Scientist: The target is a DUF4352 domain-containing protein from Peribacillus. Its site spans strands, a short helix and nearby loops, and the binder is a nanobody.

Target sequence: MNETLNVGLIEVNIKEMKVMHATPDYSMIDFFHGYTHDEDFDIVKVNVEIKNNSDKKIKFSPVAFLETDRGEHLTWEDEIYLEELTGEIEGNSSKSGNIGFILNDGNIKGISVMSSDAVNDEGKVLAKGKSAEVAF

Starting nanobody: QVQLVESGGGLVQAGGSLRLSCAASGSISDYFSTGWYRQAPGKQRELVAAIYSTDYIKYADSVKGRFTLSRDNAKNTVYLQMNSLKPEDTAVYYCNVKNFAAYWGQGTQVTVSS

Structure prediction before any mutation:
């Protein structure tokens, strides 16, 4: 599935969503301890591409909010930093990769996602964030 | 850079109520989140309640049903109504707004005696 959002001159393409069950081994347990104390858990993973069509550096998060059809609300403070997609994106460049969130209930049929606003280095909002519904 | 001024803290007996206010020098409606954190001595600062740009309000589990966050965008003010206070609610309470950077008030002390 492809969903495209335009946040000013930032273009976000939501390419895929997957729910995964994770049971980290001992080599990974320290990484996840910062996010959960459970020995196994579900993760929703959202694959996105971000294009900055402006000539300026912009601060942006492609998935700043996530709500599941099971009523769970997740914010970017809950984000698992898998590929550093949240933050700065250079003018005339793109990034792609995955953003993940740990779920209490992984039996979901879809999510609602909303990007952050697009913000310059001085903290000025250049464009308001946008949302999309994504179903499995 | 926005400035945040907290008020309404103080000493209260367990079971009592307080209302915290945070006045911002600029528009709070432009931030990703606006809310309250708290920090007890020797502990990490923790979220108490936040309202997000989606109008979703998140509460820490320890305060759900007892604390209510509200905001007045016209006054650039956010409020925390704290009811049924417990000694474990004793902390410095900080007003916070965030986008990609976080901005904090100086904090207001809340002390709940048993």
């Amino acid at each position: 599935m492809n969903e495209t959002l335009n946040v000013g001159l930032i273009e976000v393409n939501i390419k895929e969503m997957k729910v995964m069950h994770a049971t980290p081994d001992y080599s990974m347990i320290d990484f996840f301890h910062g996010y959960t104390h459970d020995e196994d858990f579900d993760i929703v993973k959202v694959n996105v591409e971000i294009k900055n069509n402006s000539d300026k550096k912009i601060k942006f998060s492609p998935v700043a909010f996530l709500e599941t059809d099971r009523g769970e609300h997740l914010t970017w403070e809950d984000e698992i930093y898998l590929e550093e997609l949240t933050g700065e994106i250079e003018g005339n460049s793109s990034k792609s990769g995955n953003i993940g969130f740990i779920l209490n209930d992984g039996n979901i049929k879809g999510i609602s996602v909303m990007s952050s606003d697009a913000v310059n280095d001085e903290g000025k909002v250049l464009a308001k964030g946008k949302s999309a519904e994504v179903a499995f | 850079q926005v400035q945040l001024v907290e008020s309404g803290g103080g000493l209260v007996q367990a079971g009592g109520s307080l209302r915290l206010s945070c006045a911002a020098s600029g528009s709070i409606s432009d931030y990703f989140s606006t809310g309250w954190y708290r920090q007890a001595p020797g502990k990490q600062r923790e979220l108490v309640a936040a309202i997000y740009s989606t109008d979703y309000i998140k509460y820490a589990d320890s305060v759900k049903g007892r604390f209510t966050l509200s905001r007045d965008n016209a006054k650039n003010t956010v409020y925390l109504q704290m009811n049924s206070l417990k000694p474990e609610d004793t902390a410095v309470y900080y007003c916070n707004v965030k986008n990609f950077a976080a901005y904090w008030g100086q904090g207001t002390q809340v002390t709940v005696s048993s």

How do they meet?

Colleague: All structures and binding outcomes here are computed, not measured. Numbering runs sequentially along each chain, without an antibody scheme. In CDR1, binder F32 rests on target A64, F65 and W76. In CDR2, binder Y52 and T54 share target F65, binder Y56 meets target H73, and binder K58 hydrogen-bonds to target T75 and pairs with D78. In CDR3, binder K98 forms a salt bridge with target E77, while binder F100 lies among the target's loops.

Scientist: What does Y to N at position 52 do?

Colleague: Predicted binding is weaker, so the start remains the running best. The tyrosine covers target F65 and T75, whereas the asparagine candidate cannot be placed reliably. A small amide probably cannot replace a ring against that phenylalanine.

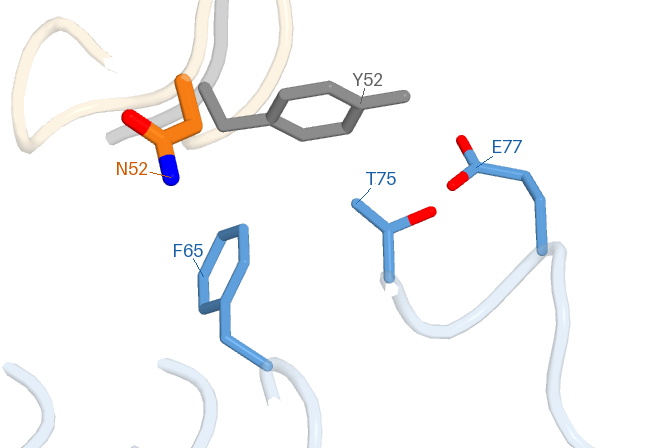
Y to N at position 52 near target F65 and T75, with the old side chain gray, the new one orange and target residues blue. These views use one predicted model apiece and draw its polar contacts as dashes; the text goes by what most predictions agree on, which may be fewer bonds.

Scientist: What about S to G at position 29, F to I at position 32 and F to D at position 100?

Colleague: This candidate is a poorer predicted binder and is dropped. Its placement is uncertain. Binder S29 has no stable contact to lose, but both phenylalanines touch target W76 and other nonpolar residues. Losing those rings may matter, though the mutations cannot be judged separately.

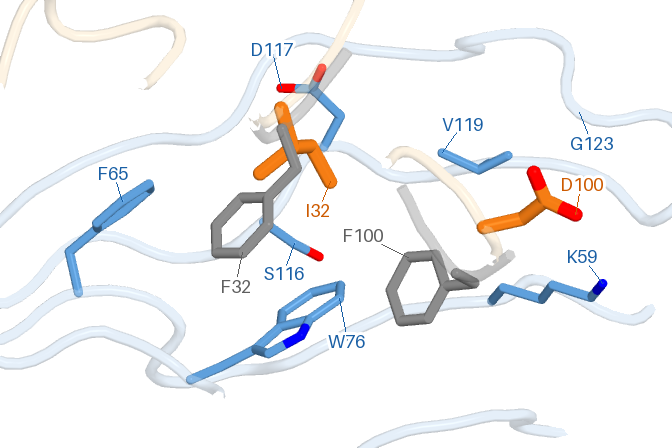
F to D at position 100 and F to I at position 32, near target K59, F65, W76 and V119.

Scientist: And Y to W at position 56?

Colleague: Predicted affinity increases greatly, making this the running best. Either ring lies against target H73, but the broader indole plausibly covers it better. Binder F32 also trades target A64 for T75 and E77.

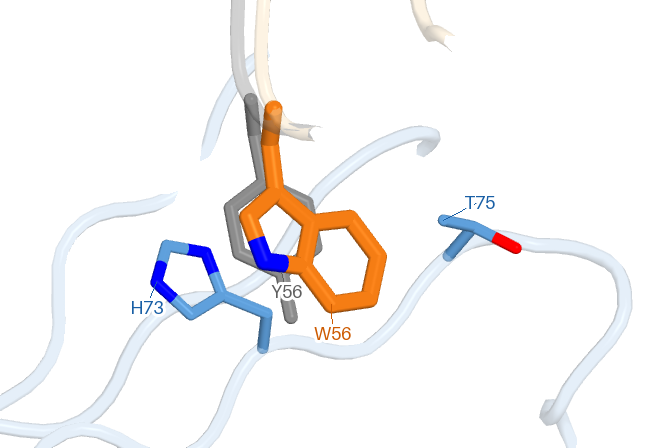
Y to W at position 56, beside target H73 and T75.

Scientist: How do D to E at position 30 and F to M at position 32 fare?

Colleague: The modelled interface improves, and both mutations carry forward. Either acid at 30 touches target V125. Methionine keeps target W76, gives up F65, T75 and E77, and reaches S116, perhaps because a flexible chain fits there more easily. Binder Y52 gains target W76, while binder F100 loses target W76 and G87. This comparison credits only the pair.

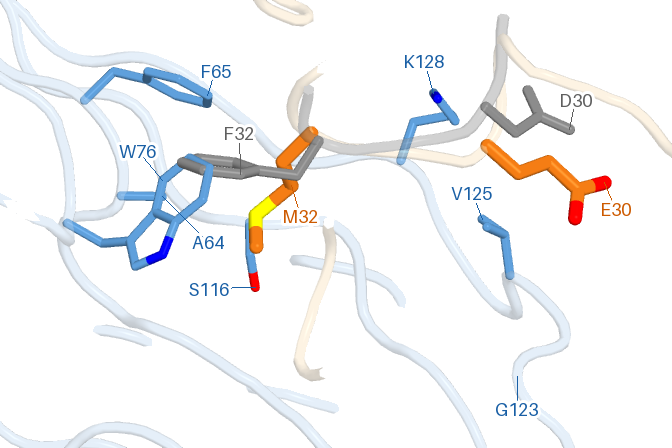
F to M at position 32 and D to E at position 30, with target W76, S116 and V125.

Scientist: Suppose we take S to Q at position 33 with S to G at position 53?

Colleague: Predicted binding is much weaker, so both serines stay. Binder S33 grazes target W76, and binder S53 grazes target F65; the candidate has no dependable bound arrangement. Glutamine might crowd the interface, or glycine might loosen CDR2.

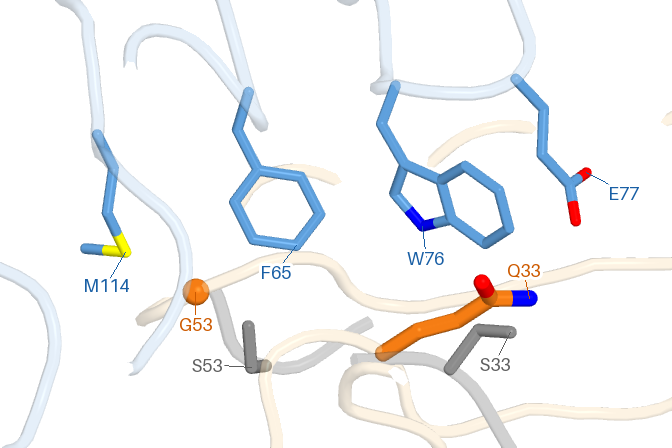
S to Q at position 33 and S to G at position 53, near target F65 and W76.

Scientist: What happens with M to F at position 32 and W to Y at position 56?

Colleague: The modelled interface deteriorates sharply, and neither is kept. Phenylalanine returns to target F65, T75 and E77, keeping W76 but leaving S116. Tyrosine still meets target H73. Target W76 regains binder F100 but loses binder Y52, so the packing around it may be less favorable.

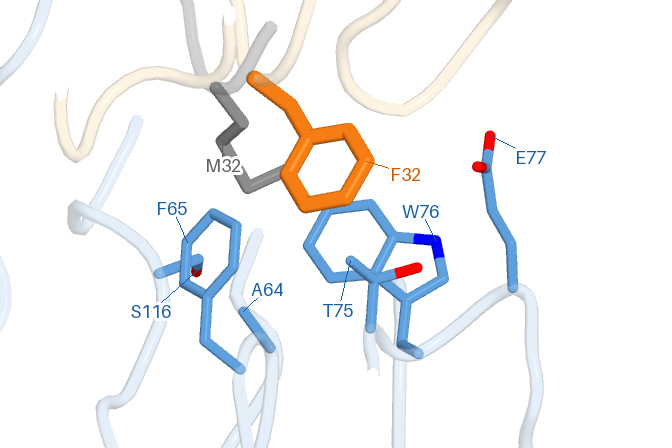
M to F at position 32, among target F65, T75, W76, E77 and S116.

Scientist: And K to R at position 58?

Colleague: Predicted binding is essentially unchanged, so lysine stays. In the running best, that lysine no longer holds a steady contact. Arginine forms a salt bridge with target D78, a sensible charge pairing that brings no evident gain alone.

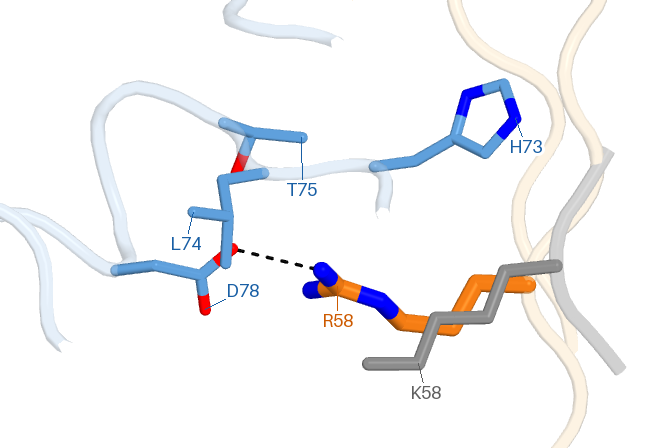
K to R at position 58, near target H73, T75 and D78.

Scientist: What of A to G at position 101?

Colleague: Predicted affinity holds about level, and alanine remains. Neither residue consistently touches the target, which may explain why the methyl group matters little.

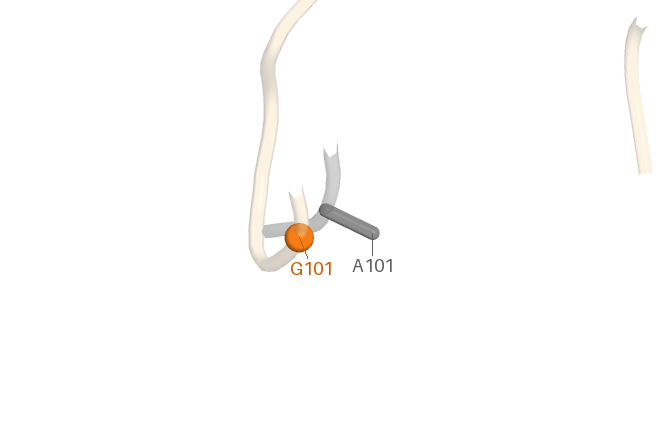
A to G at position 101, with no target residue close enough to draw.

Scientist: How about M to V at position 32?

Colleague: That is a far poorer predicted binder, so methionine stays. It spans target W76 and S116, while the valine candidate finds no convincing placement. A short, branched side chain may lack the reach of methionine or phenylalanine.

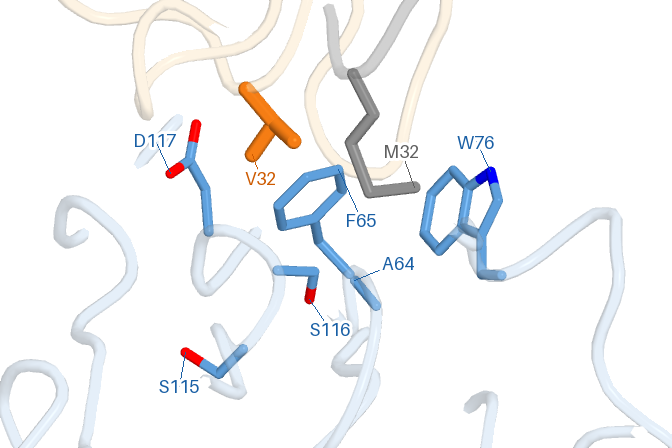
M to V at position 32, near target F65, W76 and S116.

Scientist: And W to Y at position 56 by itself?

Colleague: Predicted binding is reduced, and tryptophan is retained. Contact with target H73 persists, but binder Y52 loses target W76, suggesting that the larger ring supports neighboring packing. The loss is smaller than when position 32 also reverts, which argues that binder M32 contributes too.

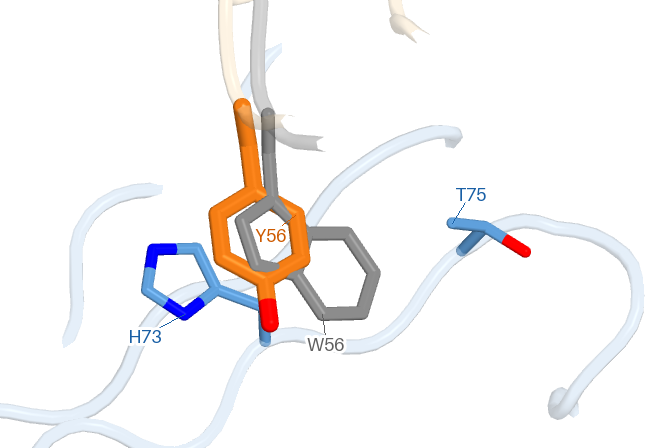
W to Y at position 56, beside target H73 and T75.

Scientist: What comes of S to D at position 29, Y to F at position 52 and N to D at position 99?

Colleague: Predicted affinity decreases steeply, and all three are discarded. Position 29 loses a faint touch on target K128, the ring at 52 still covers target F65, T75 and W76, and position 99 still brushes target W76. These contacts do not explain the drop. The added negative charges or missing hydroxyl could be responsible.

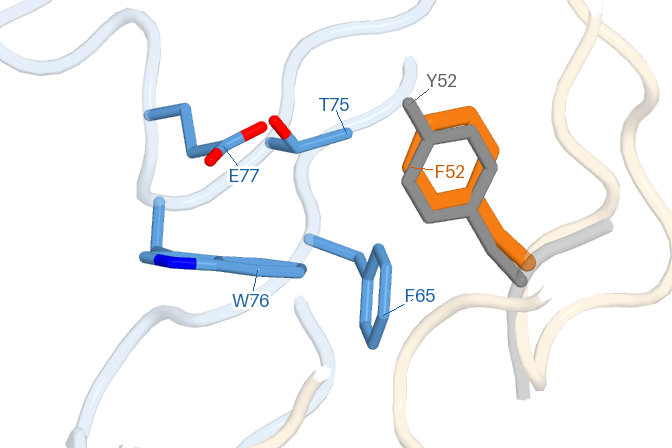
Y to F at position 52, with target F65, T75, W76 and E77.

Scientist: What does N to L at position 99 give?

Colleague: Weaker predicted binding, so asparagine stays. Leucine exchanges a glancing contact with target W76 for packing against V119. That looks chemically reasonable, leaving the loss unexplained, although asparagine might help shape CDR3.

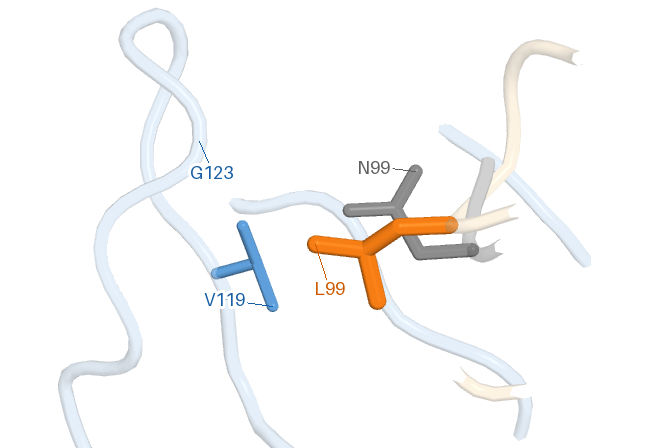
N to L at position 99, near target V119 and G123.

Scientist: And F to G at position 100?

Colleague: Predicted binding is about the same, and phenylalanine remains. Its packing against target K59, F60, S61, S116 and V119 gives way to light touches, and binder Y52 loses target W76. However, binder M32 gains target M114, while target E77 gains a hydrogen bond from binder Y37 and packing from binder L47. These may compensate for the ring.

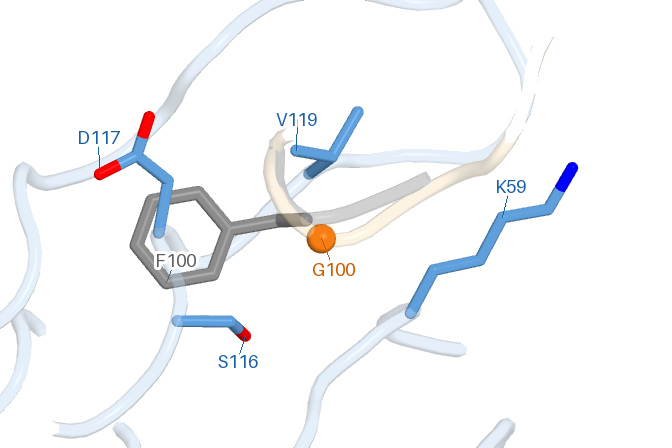
F to G at position 100, near target K59, S116, D117 and V119.

Scientist: How about D to G at position 55, I to T at position 57 and K to R at position 58?

Colleague: Predicted binding is stronger, and this becomes the running best. Positions 55 and 57 make no lasting contact before or after. Unlike lysine, arginine pairs with target D78 and hydrogen-bonds to the target's H73 backbone. Binder W56 also spreads onto target F65, L66 and E67. Since arginine alone is neutral, the neighboring mutations may help CDR2 settle against the strands.

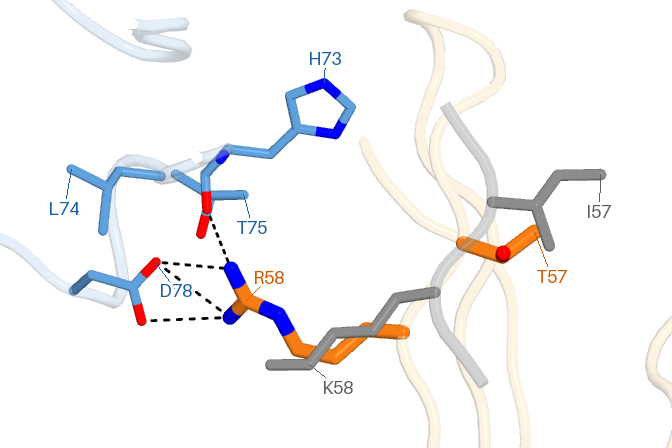
K to R at position 58 and I to T at position 57, near target H73 and D78.

Scientist: And S to T at position 33, Y to N at position 52 and F to Y at position 100?

Colleague: The modelled interface deteriorates badly, so the running best stands. Beforehand, the serine skims target W76, the tyrosine covers target F65, T75 and W76, and the phenylalanine lies on the target's loops. Afterward, no placement is trustworthy. Asparagine at 52 is a suspect, given its earlier result alone, but the others may contribute.

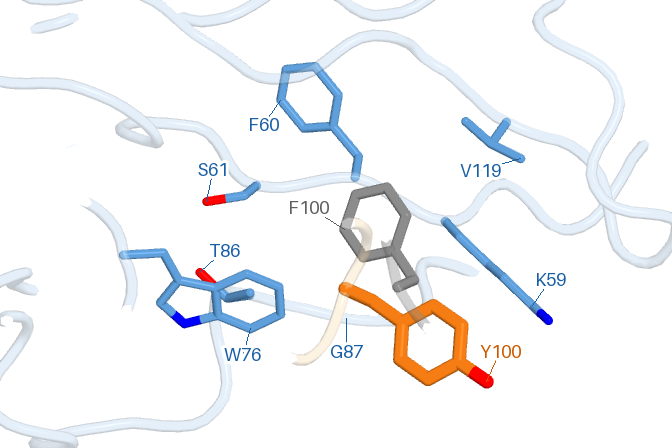
F to Y at position 100, near target K59, F60, S61 and V119.

Scientist: Which design is best overall?

Colleague: The one carrying E30, M32, G55, W56, T57 and R58. It is a far better predicted binder than the start, with a confidently modelled interface.

Final sequence: QVQLVESGGGLVQAGGSLRLSCAASGSISEYMSTGWYRQAPGKQRELVAAIYSTGWTRYADSVKGRFTLSRDNAKNTVYLQMNSLKPEDTAVYYCNVKNFAAYWGQGTQVTVSS

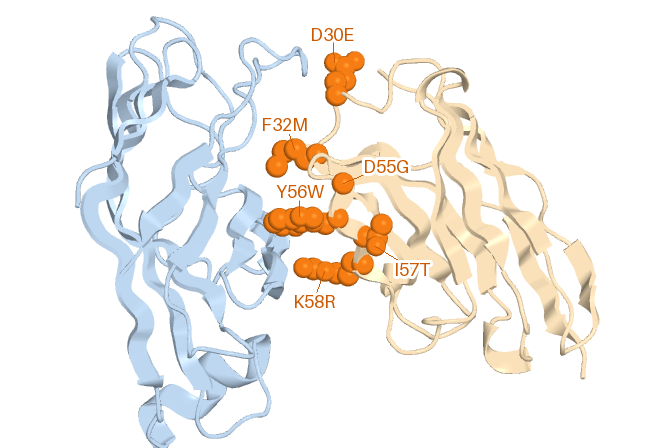
The final complex, with the target pale blue, the binder pale orange and side chains that differ from the start as orange spheres.

Scientist: What does this target want from a binder?

Colleague: The predictions favor aromatic cover from CDR2: tryptophan at 56 across target F65, L66, E67 and H73, and tyrosine at 52 on target F65, T75 and W76, with binder T54 alongside. They favor flexible methionine at 32 against target W76 and S116. Positive side chains suit the acidic helix, with binder K98 at target E77 and binder R58, accompanied by G55 and T57, at target D78. Binder F100 covers the target's loops, though glycine is tolerated there. The predictions disfavor asparagine at 52, valine at 32, tyrosine at 56 and leucine at 99. Replacing binder S33 or S53, or adding acids at 29 and 99, also looks risky, though that evidence comes only from combined mutations.